A tryptophan sits on a loop of our target, right beside an arginine, so that a broad aromatic face and a positive charge are on offer together. The target is a DUF3833 domain-containing protein from Aureimonas, and the binder is an antibody Fv. Every structure here is modelled, and every verdict on binding is a prediction from those models, not a measurement.

Here is the target: MKRRALCGAALAVSLGLLALPARAADDFSLRSFFAGHSVSGGEIRTLGLFRERFTARFEGQAKGDALDLDERFRFEDGPRLQRWHLVERGGRVTGTVETEDGEGKLQGPFPVSGTSGPDGAVLAYRGIAPGGGRWRFDFRHTITPRTDGTAGNRVRISRFGLPLAGARVTFAKSEAALAPHLADP

And here is the starting antibody: VH: EVQLVESGAEVKKPGSSVKVSCKASGDTFTRYLISWVRQAPGQGLEWMGGIAVSDGATNYAQKFQGRVTITADESTSTAYMELSSLRSEDTAVYYCARANYYGKAISLDLLKFDVWGQGTTVTVSS VL: QSALTQPASVSGSLGQSVTISCTGSSSKGVYLVAVSWYQQHPGKAPNLMIYDNDRSSGVSNRFSGSKSGNTASLTISGLQAEDEADYYCSSLDSKNNWVFGGGTKLTVL

Antibody residues carry H: or L: for the heavy or light chain and are numbered sequentially along each chain; target residues have no prefix. Our tryptophan is Trp135, and its neighbour Arg134 forms salt bridges with L:Asp52 and L:Asp54. Elsewhere, the heavy-chain loops and CDR-L3 gather around the greasy side chains of Leu47, Leu49 and Phe50, while CDR-H3 reaches Phe137 and Ile157. We build each variant on the best design so far, the incumbent, and compare the two.

We begin with H:Tyr101Asp in CDR-H3, and predicted affinity is lower. The tyrosine rests against Phe50, whereas the aspartate finds no stable partner. H:Leu33 also slips from Phe50 to Leu49. New contacts appear at Thr46 and Glu52, but they apparently do not repay the loss of cover for an aromatic ring.

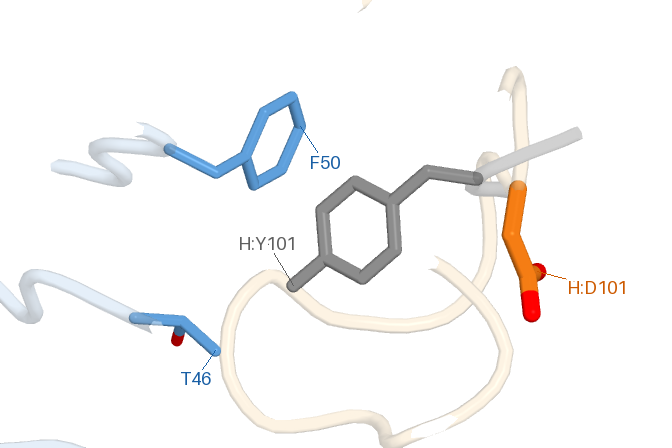
H:Tyr101Asp, with the old side chain in gray, the new one in orange, and the target's Thr46 and Phe50 in blue. Dashes in these pictures mark polar contacts in a single prediction; only those that persist from model to model count as bonds in the text.

H:Thr58Asn, in CDR-H2, is predicted to weaken binding. The threonine only grazes Leu49, yet with asparagine the antibody cannot be placed on the target with confidence. So marginal a contact does not explain the result.

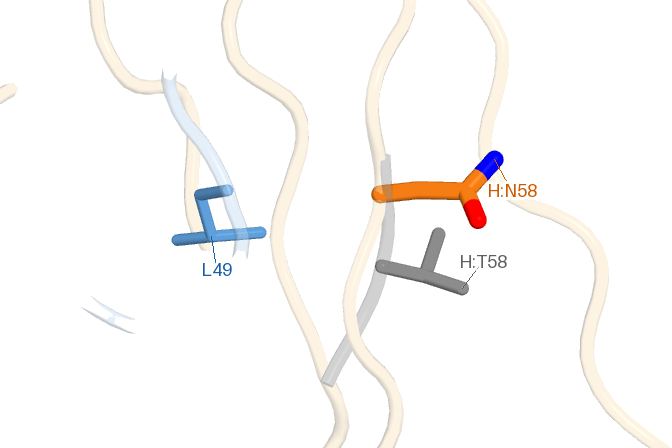
H:Thr58Asn beside the target's Leu49.

In CDR-L1, L:Leu32Phe gives a predicted affinity that is probably lower. Both side chains merely brush Phe160, so the larger ring adds no real packing. Over in CDR-H3, contacts are gained with Glu52 and Ile44 while H:Ile106 loses Ala165, a mixed picture with no clear cause.

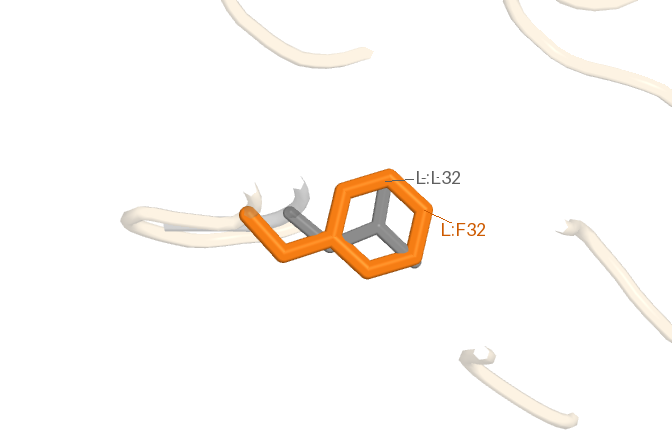
L:Leu32Phe, with no target residue near enough to draw.

L:Asp52Leu, in CDR-L2, is predicted to be harmful. The aspartate does two jobs, pairing with Arg134 and lying against Trp135. Leucine keeps the tryptophan contact but cannot form the salt bridge, and L:Ala34 loses Trp135 as well. The likely lesson is that nonpolar contact alone cannot replace the charge here.

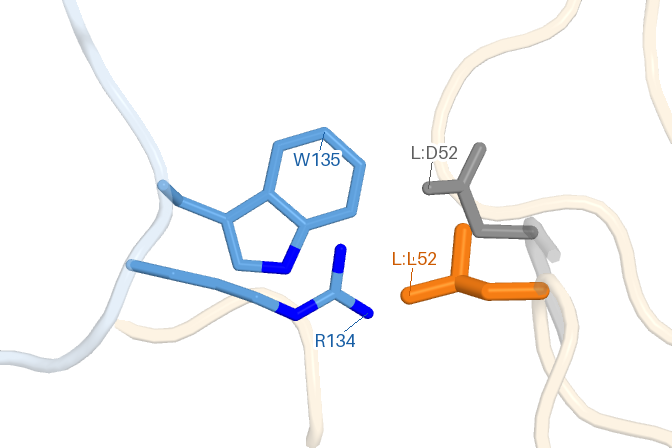
L:Asp52Leu with the target's Arg134 and Trp135.

Back in CDR-H3, H:Ile106Glu lowers predicted affinity. The isoleucine nestles among Ile44, Phe137, Ile157 and Ala165, all nonpolar, and with glutamate no reliable binding arrangement emerges. A carboxylate in that setting would presumably give up its water and get little in return.

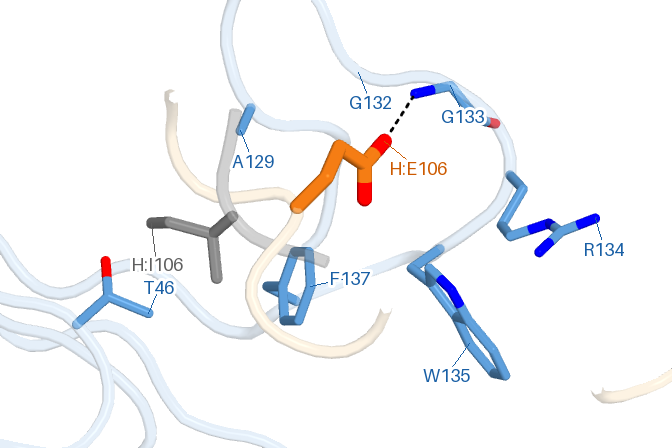
H:Ile106Glu among target residues including Thr46, Ala129, Trp135 and Phe137.

The pair L:Asp54Tyr/L:Ser94Trp leaves predicted affinity about the same. In CDR-L2, the tyrosine trades a salt bridge to Arg134 for a hydrogen bond, plus packing against Arg134 and Trp135. In CDR-L3, the tryptophan skims Leu162 just as the serine does. Packing may compensate for the lost charge, though we cannot separate the two mutations. Neither is kept.

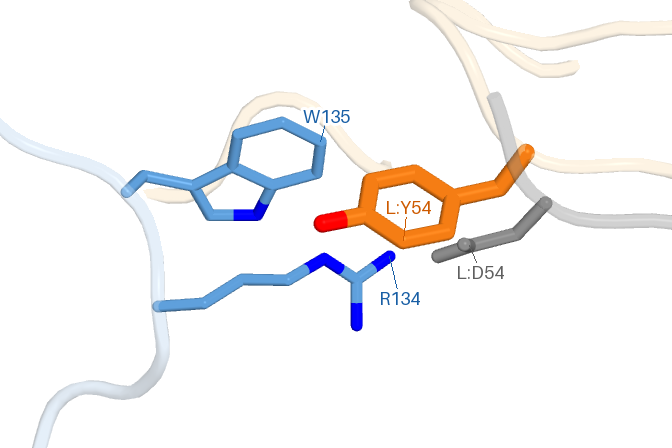
L:Asp54Tyr next to the target's Arg134 and Trp135.

With L:Asp52Tyr/L:Leu92Asp, predicted affinity is far lower. The complex cannot be modelled confidently, so we reason from the old contacts. One mutation removes a salt bridge to Arg134; the other puts a charge into CDR-L3 at the fringe of Leu47, Leu162 and Leu164. Either could be costly, or both.

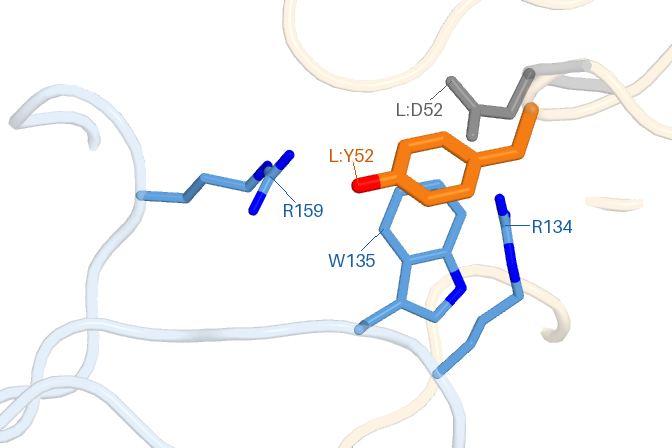
L:Asp52Tyr, laid onto the earlier design's pose, with the target's Arg134, Trp135 and Arg159.

L:Asn96His, also in CDR-L3, is predicted to strengthen binding. Asparagine and histidine both lean on Leu47 and hydrogen-bond to the backbone of Pro163, so the contacts alone do not explain the gain. Perhaps the flat ring fills the space better while still supplying a hydrogen-bond donor. This variant replaces the starting design as the incumbent.

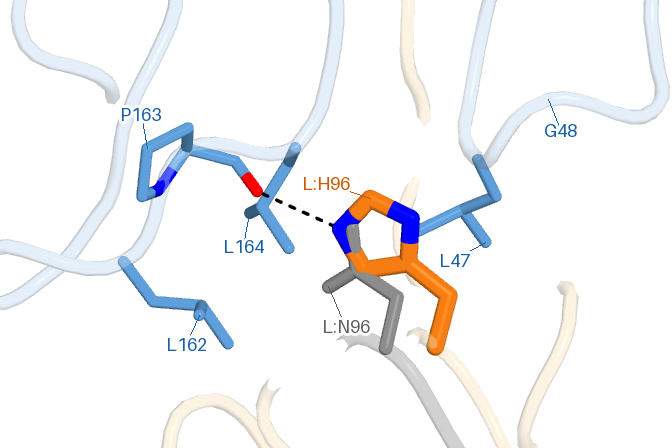
L:Asn96His with the target's Leu47, Gly48, Leu162, Pro163 and Leu164.

L:Asn53Asp is predicted to be harmless, but no help. Another acid in CDR-L2 might seem a natural partner for Arg134, yet it stays at the margin, like the asparagine. Elsewhere, H:Ala105 gains a backbone hydrogen bond to Thr46, while L:Lys67 comes close to the like-charged Arg159. The incumbent stays.

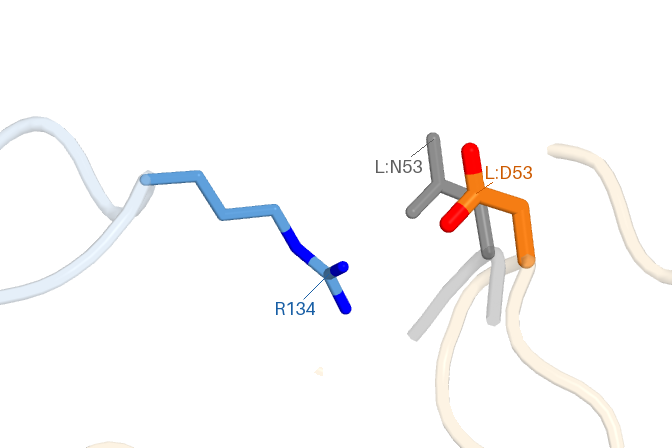
L:Asn53Asp near the target's Arg134.

Predicted affinity is essentially unchanged by H:Lys104Gln. Although this CDR-H3 lysine pairs with Glu76 in the starting model, in the incumbent it only skirts Glu52, Asp77 and Gly131. Glutamine skirts the latter two, and H:Ile106 picks up Ala129. The charge seems to contribute little, and the mutation is not retained.

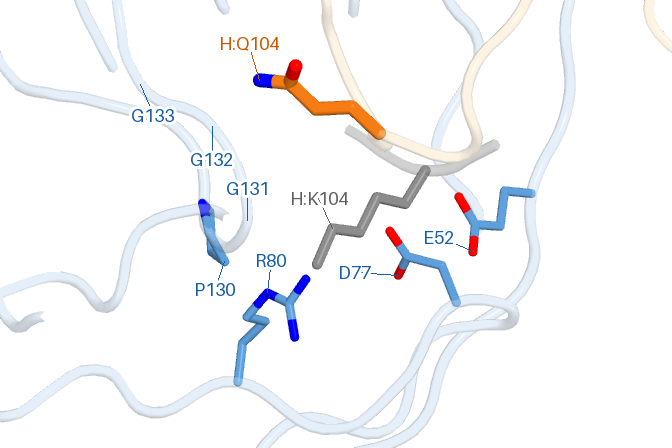
H:Lys104Gln with nearby target residues, including Glu52, Asp77 and Gly131.

Next door, H:Gly103Ala is predicted to be neutral. Glycine has a glancing contact with Glu52, and alanine has no lasting contact at all. The loop appears to accept a methyl group without putting it to use, and we keep the glycine.

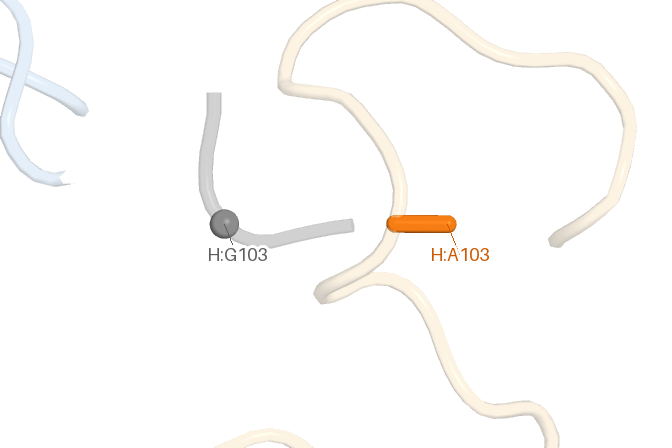
H:Gly103Ala, with the old binder laid onto the new pose and no target residue close enough to show.

L:Ser94Ala makes no real difference to predicted binding. With or without the hydroxyl, this CDR-L3 residue hardly reaches Leu162. Tryptophan reaches it no better, which suggests a position at the rim of the interface. The serine remains.

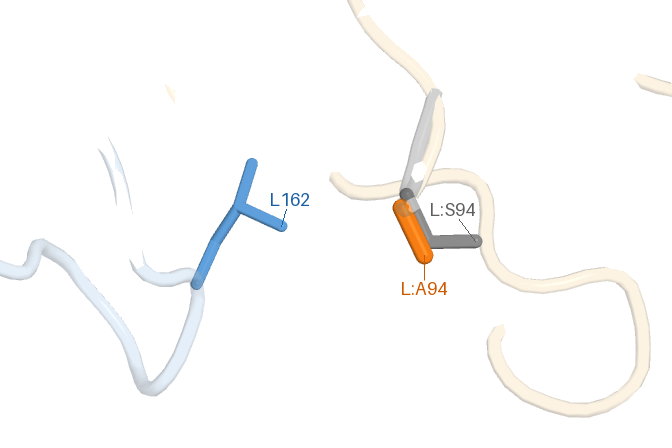
L:Ser94Ala beside the target's Leu162.

Moving to CDR-H1, H:Leu33Phe is predicted to be helpful. The leucine sits against Phe50, and the phenylalanine settles on neighbouring Leu49 instead. A swap of partners is not obviously a gain, but a broader nonpolar side chain plausibly fits this greasy stretch of strand better. The mutation joins L:Asn96His in the incumbent.

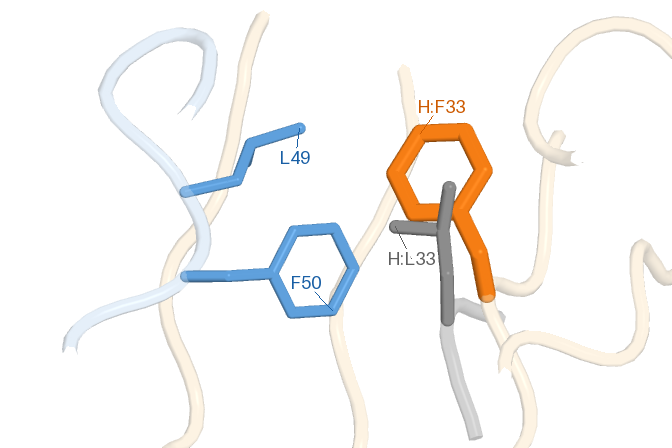
H:Leu33Phe with the target's Leu49 and Phe50.

For H:Ile106Val/H:Leu111Pro, both in CDR-H3, predicted affinity is higher. The isoleucine contacts Ala129, Phe137, Ile157 and Ala165, but the smaller valine lies somewhere else, against Glu52 and Phe75. The proline meets Phe50, where the leucine it replaces has no consistent partner.

The rest of the loop shifts too. H:Ala105 gains Phe50 as H:Leu110 lets it go, H:Ser107 meets Gly131, and H:Leu108 leaves Trp135 and Leu164 for Thr46. Proline restricts the backbone and may favor this new seating, but the credit belongs to the pair, and both are carried forward.

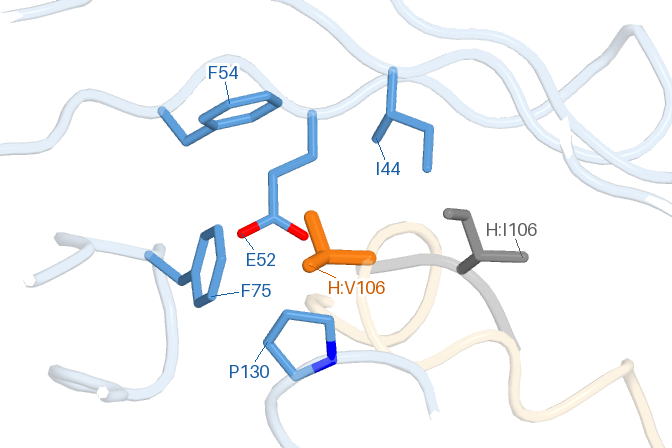
H:Ile106Val, with the old binder laid onto the new pose, near the target's Ile44, Glu52, Phe54, Phe75 and Pro130.

In CDR-L3, L:His96Ile/L:Trp98Gln is predicted to weaken binding greatly. Isoleucine keeps Leu47 and adds Leu162, but its side chain cannot hydrogen-bond to the Pro163 backbone. Glutamine gives up the tryptophan's hold on Leu47. Further off, L:Tyr51 and L:Asp52 lose their packing against Arg134, and H:Leu108 loses Thr46. The missing hydrogen bond and the missing aromatic surface may both matter, in shares we cannot tell. The incumbent stands.

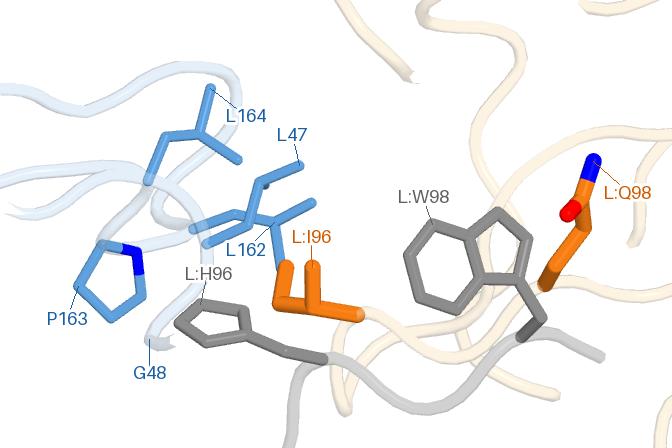
L:His96Ile/L:Trp98Gln with the target's Leu47, Gly48, Leu162, Pro163 and Leu164.

H:Thr58Phe/H:Ser107Arg comes out about level in predicted affinity. Phenylalanine, like threonine, scarcely meets Leu49. Where the serine simply rests on Gly131, the arginine forms salt bridges with Glu52 and Asp77, lies along Phe75, and hydrogen-bonds to the backbone at Pro130 and Gly131. It also approaches the positive Arg80.

Around it, H:Tyr102 gains Phe50 and Arg51, H:Val106 trades Glu52 for Gly132, and H:Ala105 loses Thr46 and Phe50. Repulsion, lost contacts and the cost of stripping water from charges may cancel the gains. Neither mutation is kept.

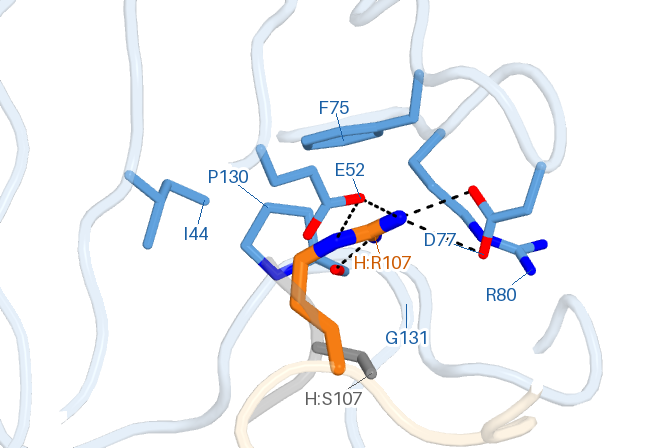
H:Ser107Arg among target residues including Glu52, Phe75, Asp77 and Arg80.

The best design overall therefore carries H:Leu33Phe/H:Ile106Val/H:Leu111Pro/L:Asn96His. Its predicted affinity is far higher than that of the starting antibody, and its interface is modelled with confidence.

Here is its sequence: VH: EVQLVESGAEVKKPGSSVKVSCKASGDTFTRYFISWVRQAPGQGLEWMGGIAVSDGATNYAQKFQGRVTITADESTSTAYMELSSLRSEDTAVYYCARANYYGKAVSLDLPKFDVWGQGTTVTVSS VL: QSALTQPASVSGSLGQSVTISCTGSSSKGVYLVAVSWYQQHPGKAPNLMIYDNDRSSGVSNRFSGSKSGNTASLTISGLQAEDEADYYCSSLDSKHNWVFGGGTKLTVL

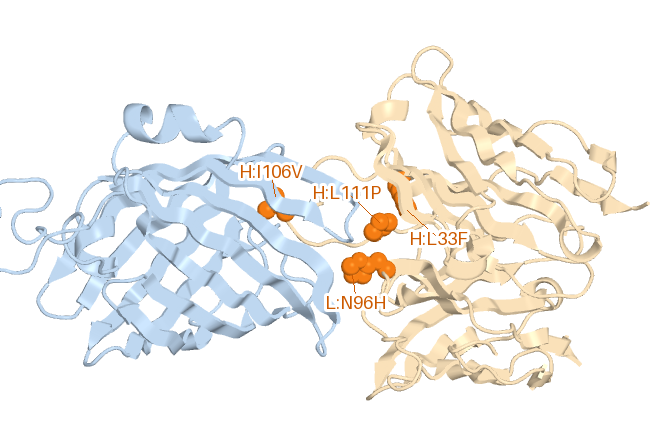
The whole final complex, with the target in pale blue, the binder in pale orange, and the side chains that differ from the start as orange spheres.

So what does this target want? The predictions favor generous nonpolar cover for Leu47, Leu49 and Phe50. An aromatic ring at H:33 spans Leu49 and Phe50 in the final model, H:Tyr101 and H:Pro111 join it on Phe50, and L:Trp98, L:Leu92 and H:Leu110 surround Leu47. At L:96, they favor a side chain that both packs against Leu47 and hydrogen-bonds to the Pro163 backbone, with histidine ahead of asparagine.

In CDR-H3, the preferred arrangement has valine at H:106 together with proline at H:111, leaving H:Leu108 to cover Phe137 and Ile157. At Arg134 and Trp135, where we began, the predictions favor an aspartate at L:52, supported by L:Tyr51 and by L:Asp54, which looks more replaceable.

They argue against putting acids at nonpolar contacts such as H:101, H:106 and possibly L:92, against asparagine at H:58, and against giving up the L:52 salt bridge or the L:His96 and L:Trp98 pair. Mutations at the rim, at H:103, H:104, L:53 and L:94, bring little predicted benefit, and neither do the extra salt bridges tried at H:107. The favored binder covers the target's greasy side chains and keeps its polar links to Arg134 and Pro163.